User: The target is diamine acetyltransferase 1.

Target sequence: MASFILRKAEPNDVSDILRLIKELAKFEEMEEKVMLSEKELLEDGFGEHPFYHCLVAEVPKEQSSDDYSVIGFAMYYFTYDPWIGKLLYLEDFYVMQDFRGLGIGSRILKVLSETAVKTRCSAMHFIVAENNTKSIEFYKRKGAADLSLEEGWRLFEIEKEELLKITAK

Starting minibinder: SRSFTVKYGRDPDDPSMLWAEVYEDGSDDPDDPNSIFYAADNADPDDPAASFEHNGIRIYFDENLEPVIELL

Expert: All structures and binding outcomes here are predictions, untested by experiment.

User: The first mutant carries P30S and H54E. Binder P30 has no steady contact, while H54 lies against target I5 and R7. Does it bind more or less avidly?

Expert: Less avidly, the prediction suggests, with no reliable pose. Losing the ring over I5 and R7 may be responsible.

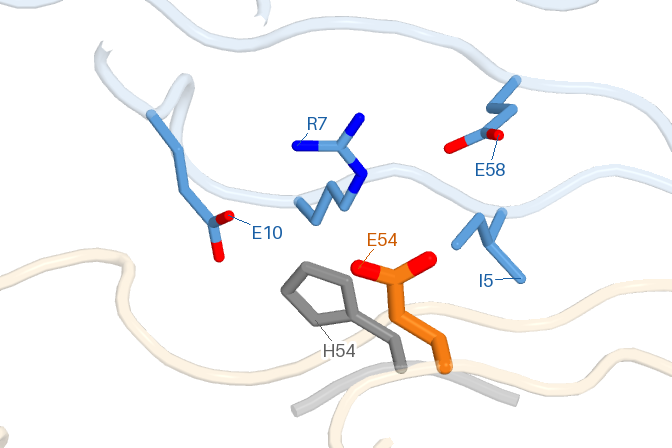
H54E near target I5, R7, E10 and E58, with the old side chain gray, the new orange and the target's residues blue. These views use one predicted model apiece and draw its polar contacts as dashes; the discussion ignores those that don't recur across predictions.

User: Is binding preserved, improved or reduced following A39D, D41E and S51E? A39 pairs backbones with target F4, D41 contacts target M1 and A2, and S51 grazes target P60.

Expert: Greatly reduced, as modelled, and the placement is uncertain. A charge beside hydrophobic F4 is plausibly costly.

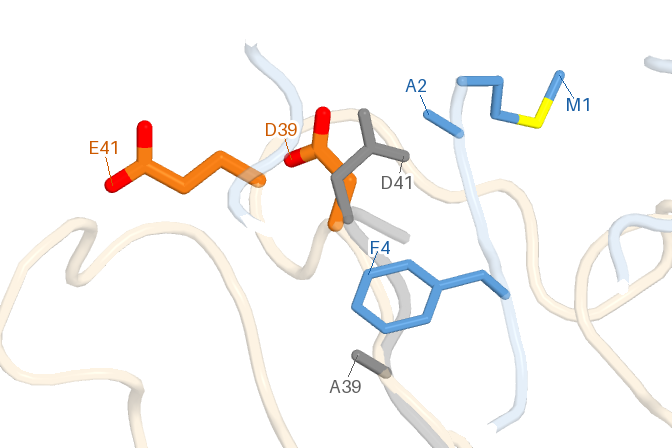
A39D and D41E on the parent's pose, near target M1, A2 and F4.

User: D11 forms a salt bridge with target R107, and A49's backbone hydrogen-bonds to target S3. How would D11Y with A49L fare?

Expert: Likely worse than the parent, with no dependable pose predicted. Tyrosine cannot keep the salt bridge, which may contribute.

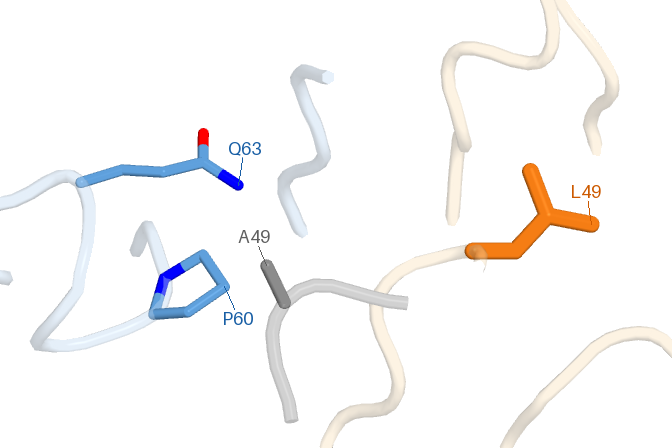
A49L on the parent's pose, near target P60 and Q63.

User: Tell me whether A40L, A49N and F52M together gain or lose affinity. Both alanines contact target S3; F52 rests on target I5, E58, V59 and P60.

Expert: The mutant loses much predicted affinity and docks ambiguously. Leucine might crowd S3, or flexible methionine might fill F52's site poorly.

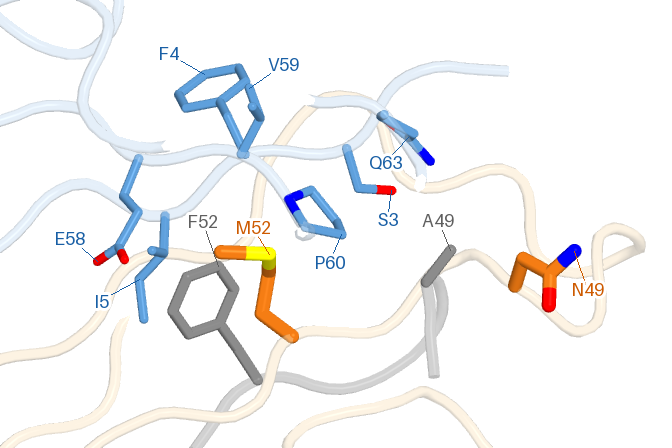
F52M and A49N near target S3, I5, P60 and Q63.

User: What is the impact of D11N, F37H and A49R? D11 pairs with target R107, F37 nestles against target F4, L6 and R107, and A49 bonds to target S3.

Expert: Negative, by prediction. N11 only brushes target G103, binder E21 takes over R107, and R49 reaches target M1, E62 and Q63. H37 keeps L6 and meets target V111 but loses F4, suggesting histidine is too polar here.

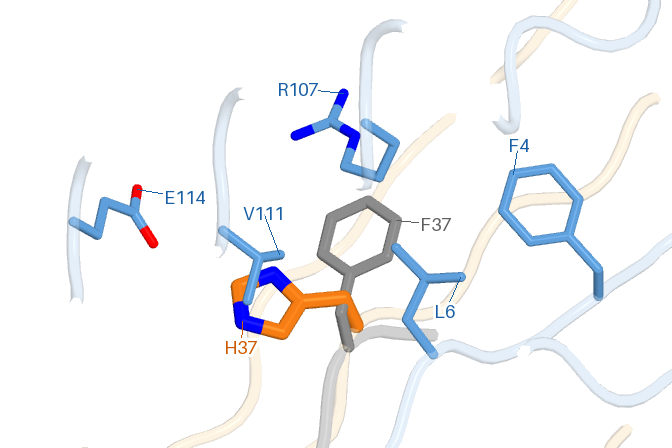
F37H among target F4, L6, R107 and V111.

User: After D31L, D32P and A39E, is binding more or less avid? The aspartates skim target Y76 and K8, respectively, and A39 adjoins target F4.

Expert: Far less avid, the model suggests, without a trustworthy pose. Charge at 39 is again suspect, though proline could also distort the loop.

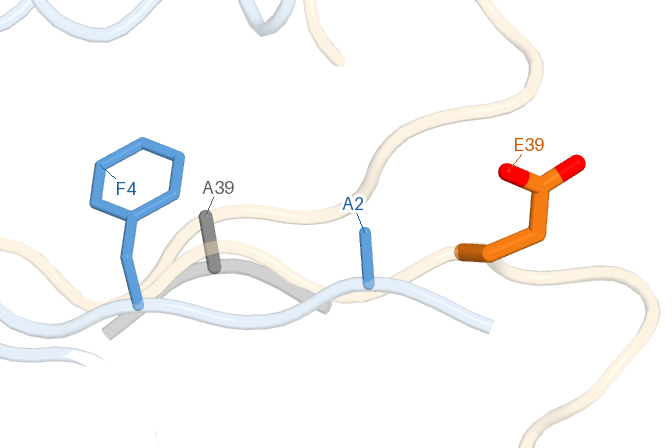
A39E on the parent's pose, near target A2 and F4.

User: Do D31L and F37E preserve, improve or reduce binding? D31 grazes target Y76; F37 covers target F4, L6 and R107.

Expert: They sharply reduce predicted binding, and no clear pose emerges. Burying a carboxylate against F4 and L6 is probably unfavorable, even with R107 nearby.

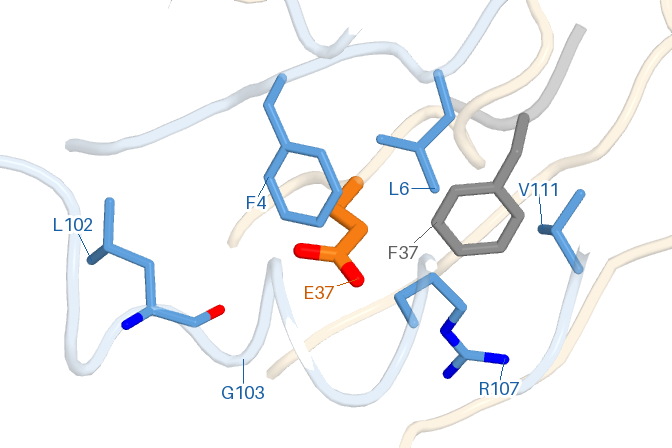
F37E on the parent's pose, near target F4, L6 and R107.

User: How would the binder fare with D32E, Y38F and H54Y? D32 brushes target K8, Y38 meets target S3 and I5, and H54 meets target I5 and R7.

Expert: Better, by prediction, so this becomes the parent. Y54 keeps both contacts and hydrogen-bonds to target E10, while F38 retains S3 and I5. E32 engages target K8, H53 and K118; binder D29 pairs with K8, and P33 meets target V111. The longer reach at 32 and 54 may help, though neither is tested alone.

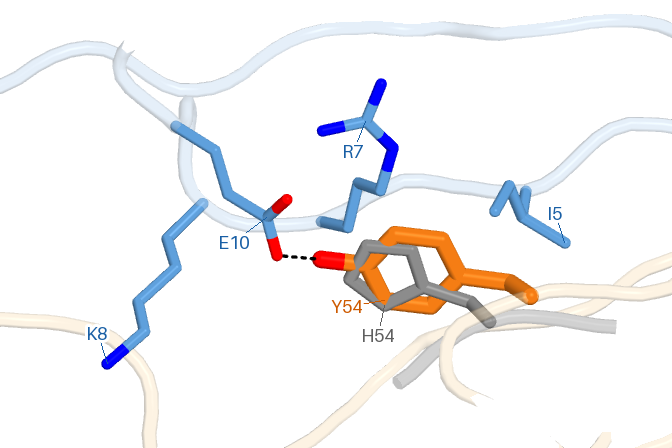
H54Y near target I5, R7 and E10.

User: Does a mutant with E32L and A39E gain or lose affinity? E32 contacts target K8, H53 and K118; A39 pairs with target F4.

Expert: It loses substantial computed affinity, and the pose shifts. L32 keeps only K8, and E39 touches target A2 instead of bonding to F4. The lost hydrogen bonds probably matter.

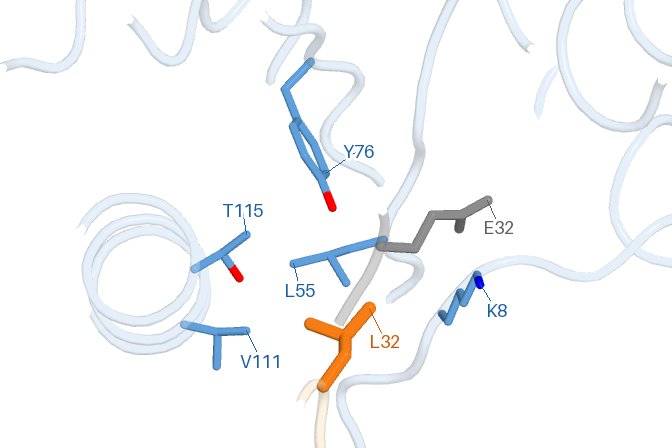
E32L near target K8, Y76 and V111, with the parent laid onto the new pose.

User: How would you describe the impact of F38R, A39R and F52K? F38 touches target S3 and I5, A39 target F4, and F52 target I5 and E58 through P60.

Expert: Strongly negative in the prediction, with no settled pose. Three positive charges likely suit this largely nonpolar surface poorly.

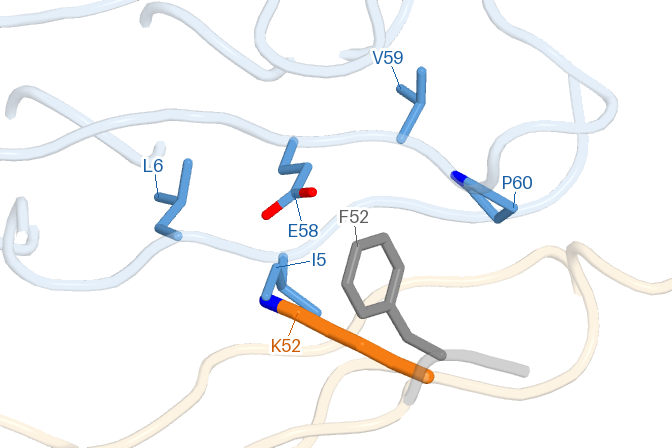
F52K on the parent's pose, near target I5, E58, V59 and P60.

User: P33 touches target V111, while A39 and D41 pair backbones with target F4 and A2. After P33T, A39R and D41S, is binding more or less avid?

Expert: Much less avid, as computed, and the pose is unresolved. Arginine at 39 may disrupt strand pairing, though the other mutations could contribute.

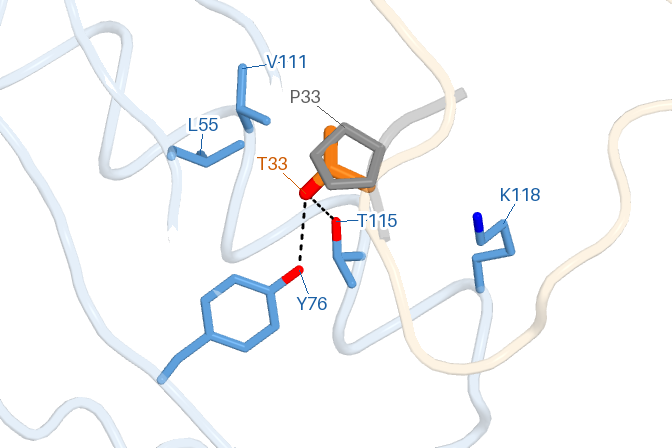
P33T near target V111, T115 and K118.

User: Is binding preserved, improved or reduced following S35F and A49E? S35 grazes target L6; A49 contacts target S3 and Q63.

Expert: Greatly improved, by prediction, making this the parent. F35 lies on target I5 and R7, and E49 retains S3 and Q63. The binder's strand slips along the target: I36 now pairs with L6, F37 moves to S3 and I5, and F38 occupies the site formed by target F4, L6 and R107. Binder E32 gains a salt bridge to target K118. The added ring may favor this alignment, but neither mutation is isolated.

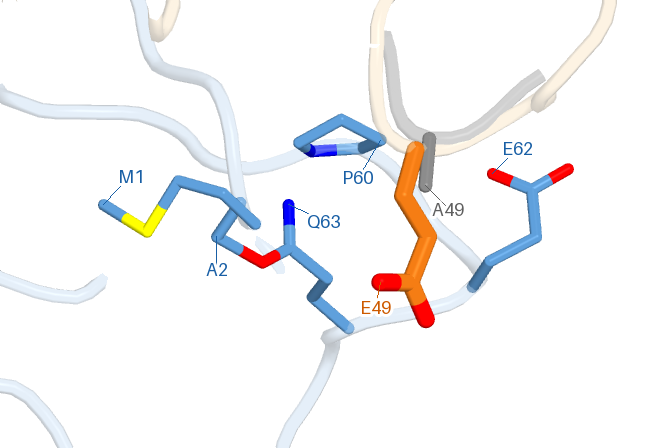
A49E near target P60, E62 and Q63.

User: How would E32D with F38M fare? E32 pairs with target K118; F38 sits against target F4, L6 and R107.

Expert: Far worse than the parent, as modelled. D32 switches to target K8, and M38 loses L6. Methionine probably cannot cover the site as a ring does.

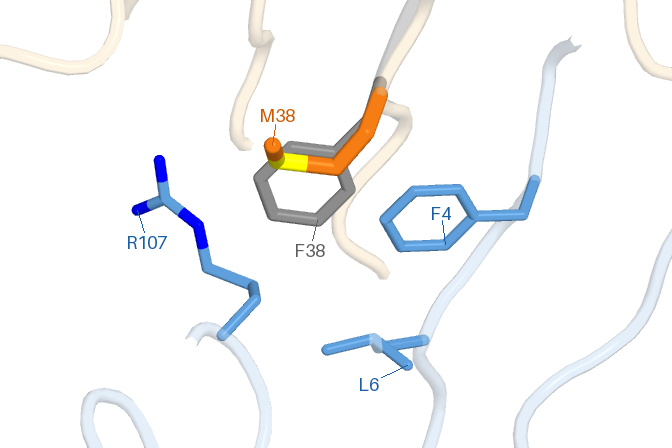
F38M among target F4, L6 and R107.

User: Tell me whether F37I, F38I and E49A gain or lose affinity. F37 touches target S3 and I5, F38 target F4, L6 and R107, and E49 target S3 and Q63.

Expert: Predicted affinity falls steeply. I37 loses S3 and I38 loses L6, while A49 keeps its partners but not its backbone pairing with S3. The smaller side chains likely leave gaps.

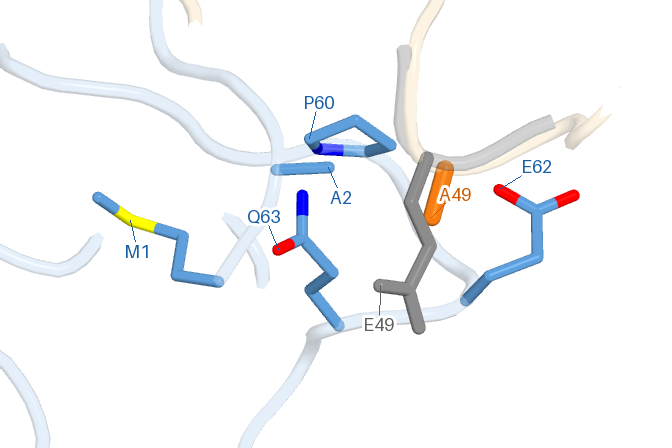
E49A near target P60, E62 and Q63.

User: What impact do F35L, F38M and E49F have? F35 covers target I5 and R7, F38 target F4, L6 and R107, and E49 target S3 and Q63.

Expert: A heavily negative one is expected. L35 loses R7 and M38 loses L6, although F49 adds target E62. Binder S51 also loses its bond to S3. Reduced aromatic coverage is a plausible cause.

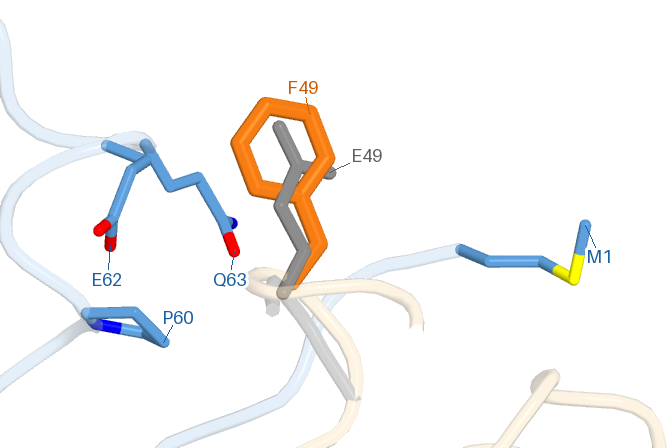
E49F near target P60, E62 and Q63.

User: After F35E and F52M, is binding more or less avid? F35 rests on target I5 and R7, and F52 on target I5 and E58 through P60.

Expert: Far less avid, it seems from the model. M52 keeps those contacts, but E35 merely grazes target L6, the pose shifts, and binder I36 loses its backbone pairing. That points tentatively to position 35.

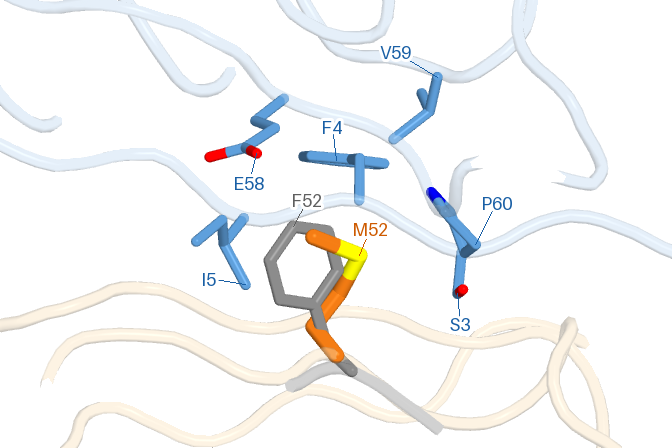
F52M near target I5, E58, V59 and P60.

User: Is binding preserved, improved or reduced following A40S and F52I? A40 skims target A2; F52 contacts target I5 and E58 through P60.

Expert: Preserved, by prediction, and the parent stays. I52 keeps the same partners, and S40 pairs backbones with A2, while binder S51 loses its bond to target S3. Position 52 apparently can manage without a ring.

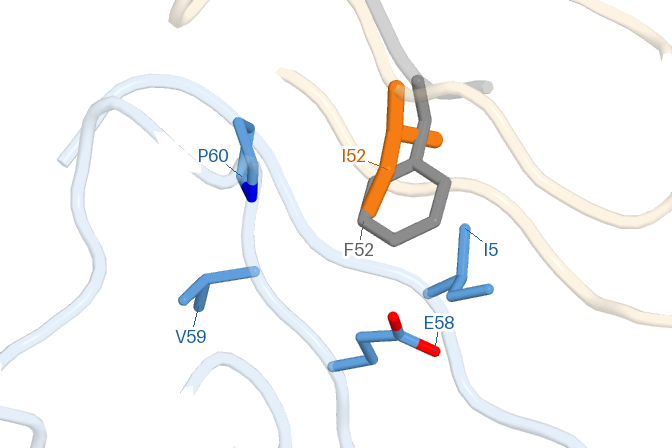
F52I near target I5, E58, V59 and P60.

User: Were the binder to carry F37Y and A40M, how would it fare? F37 touches target S3 and I5; A40 skims target A2.

Expert: Much worse than the parent, as computed. The strand slips back: Y37 takes target F4, L6, R107 and V111, M40 meets S3, and binder F35 loses I5. The mutations may favor the earlier alignment, though the contacts don't explain why.

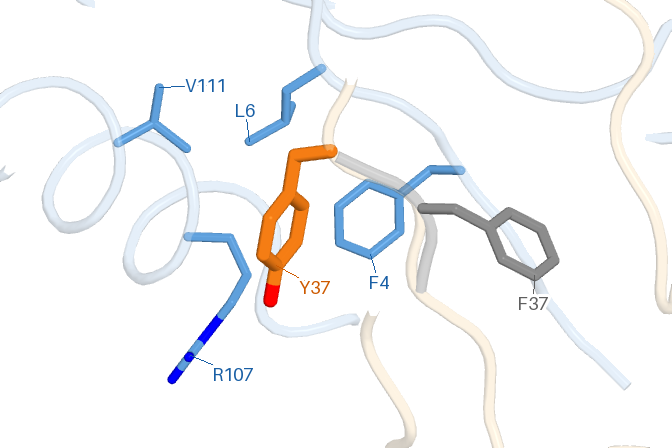
F37Y near target F4, L6, R107 and V111, with the parent laid onto the new pose.

User: Which design is best overall?

Expert: The one carrying D32E, S35F, Y38F, A49E and H54Y. It has a confidently modelled interface and is predicted to bind far better than the start.

Final sequence: SRSFTVKYGRDPDDPSMLWAEVYEDGSDDPDEPNFIFFAADNADPDDPEASFEYNGIRIYFDENLEPVIELL

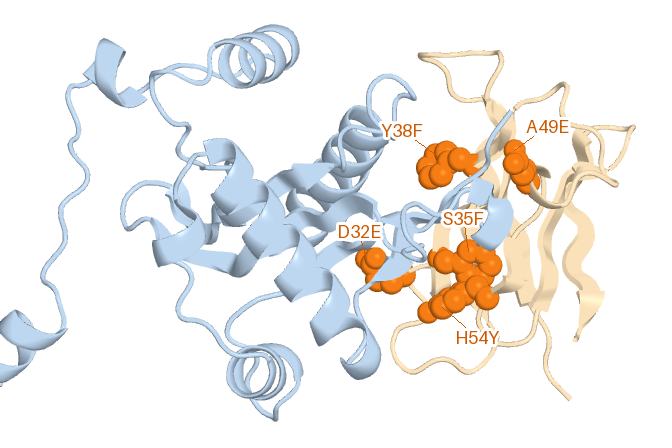
The final complex, with the target pale blue, the binder pale orange and side chains differing from the start as orange spheres.

User: What does this target want from a binder?

Expert: The predictions favor a strand whose backbone pairs with target F4 and L6, supported by aromatic side chains. Binder F38 covers target F4, L6 and R107, while binder F35, F37 and Y54 surround target I5, with the tyrosine also bonding to target E10. Binder position 52 suits a hydrophobe such as phenylalanine or isoleucine. At the edges, acidic binder D11 and E32 pair with target R107 and K118, and the backbone of binder E49 holds target S3.

They disfavor charge at binder position 39, at least in the earlier alignment, polar replacements at 35 or 37, and nonaromatic residues at 38. Because every mutant combines mutations, these preferences for individual positions remain inferences.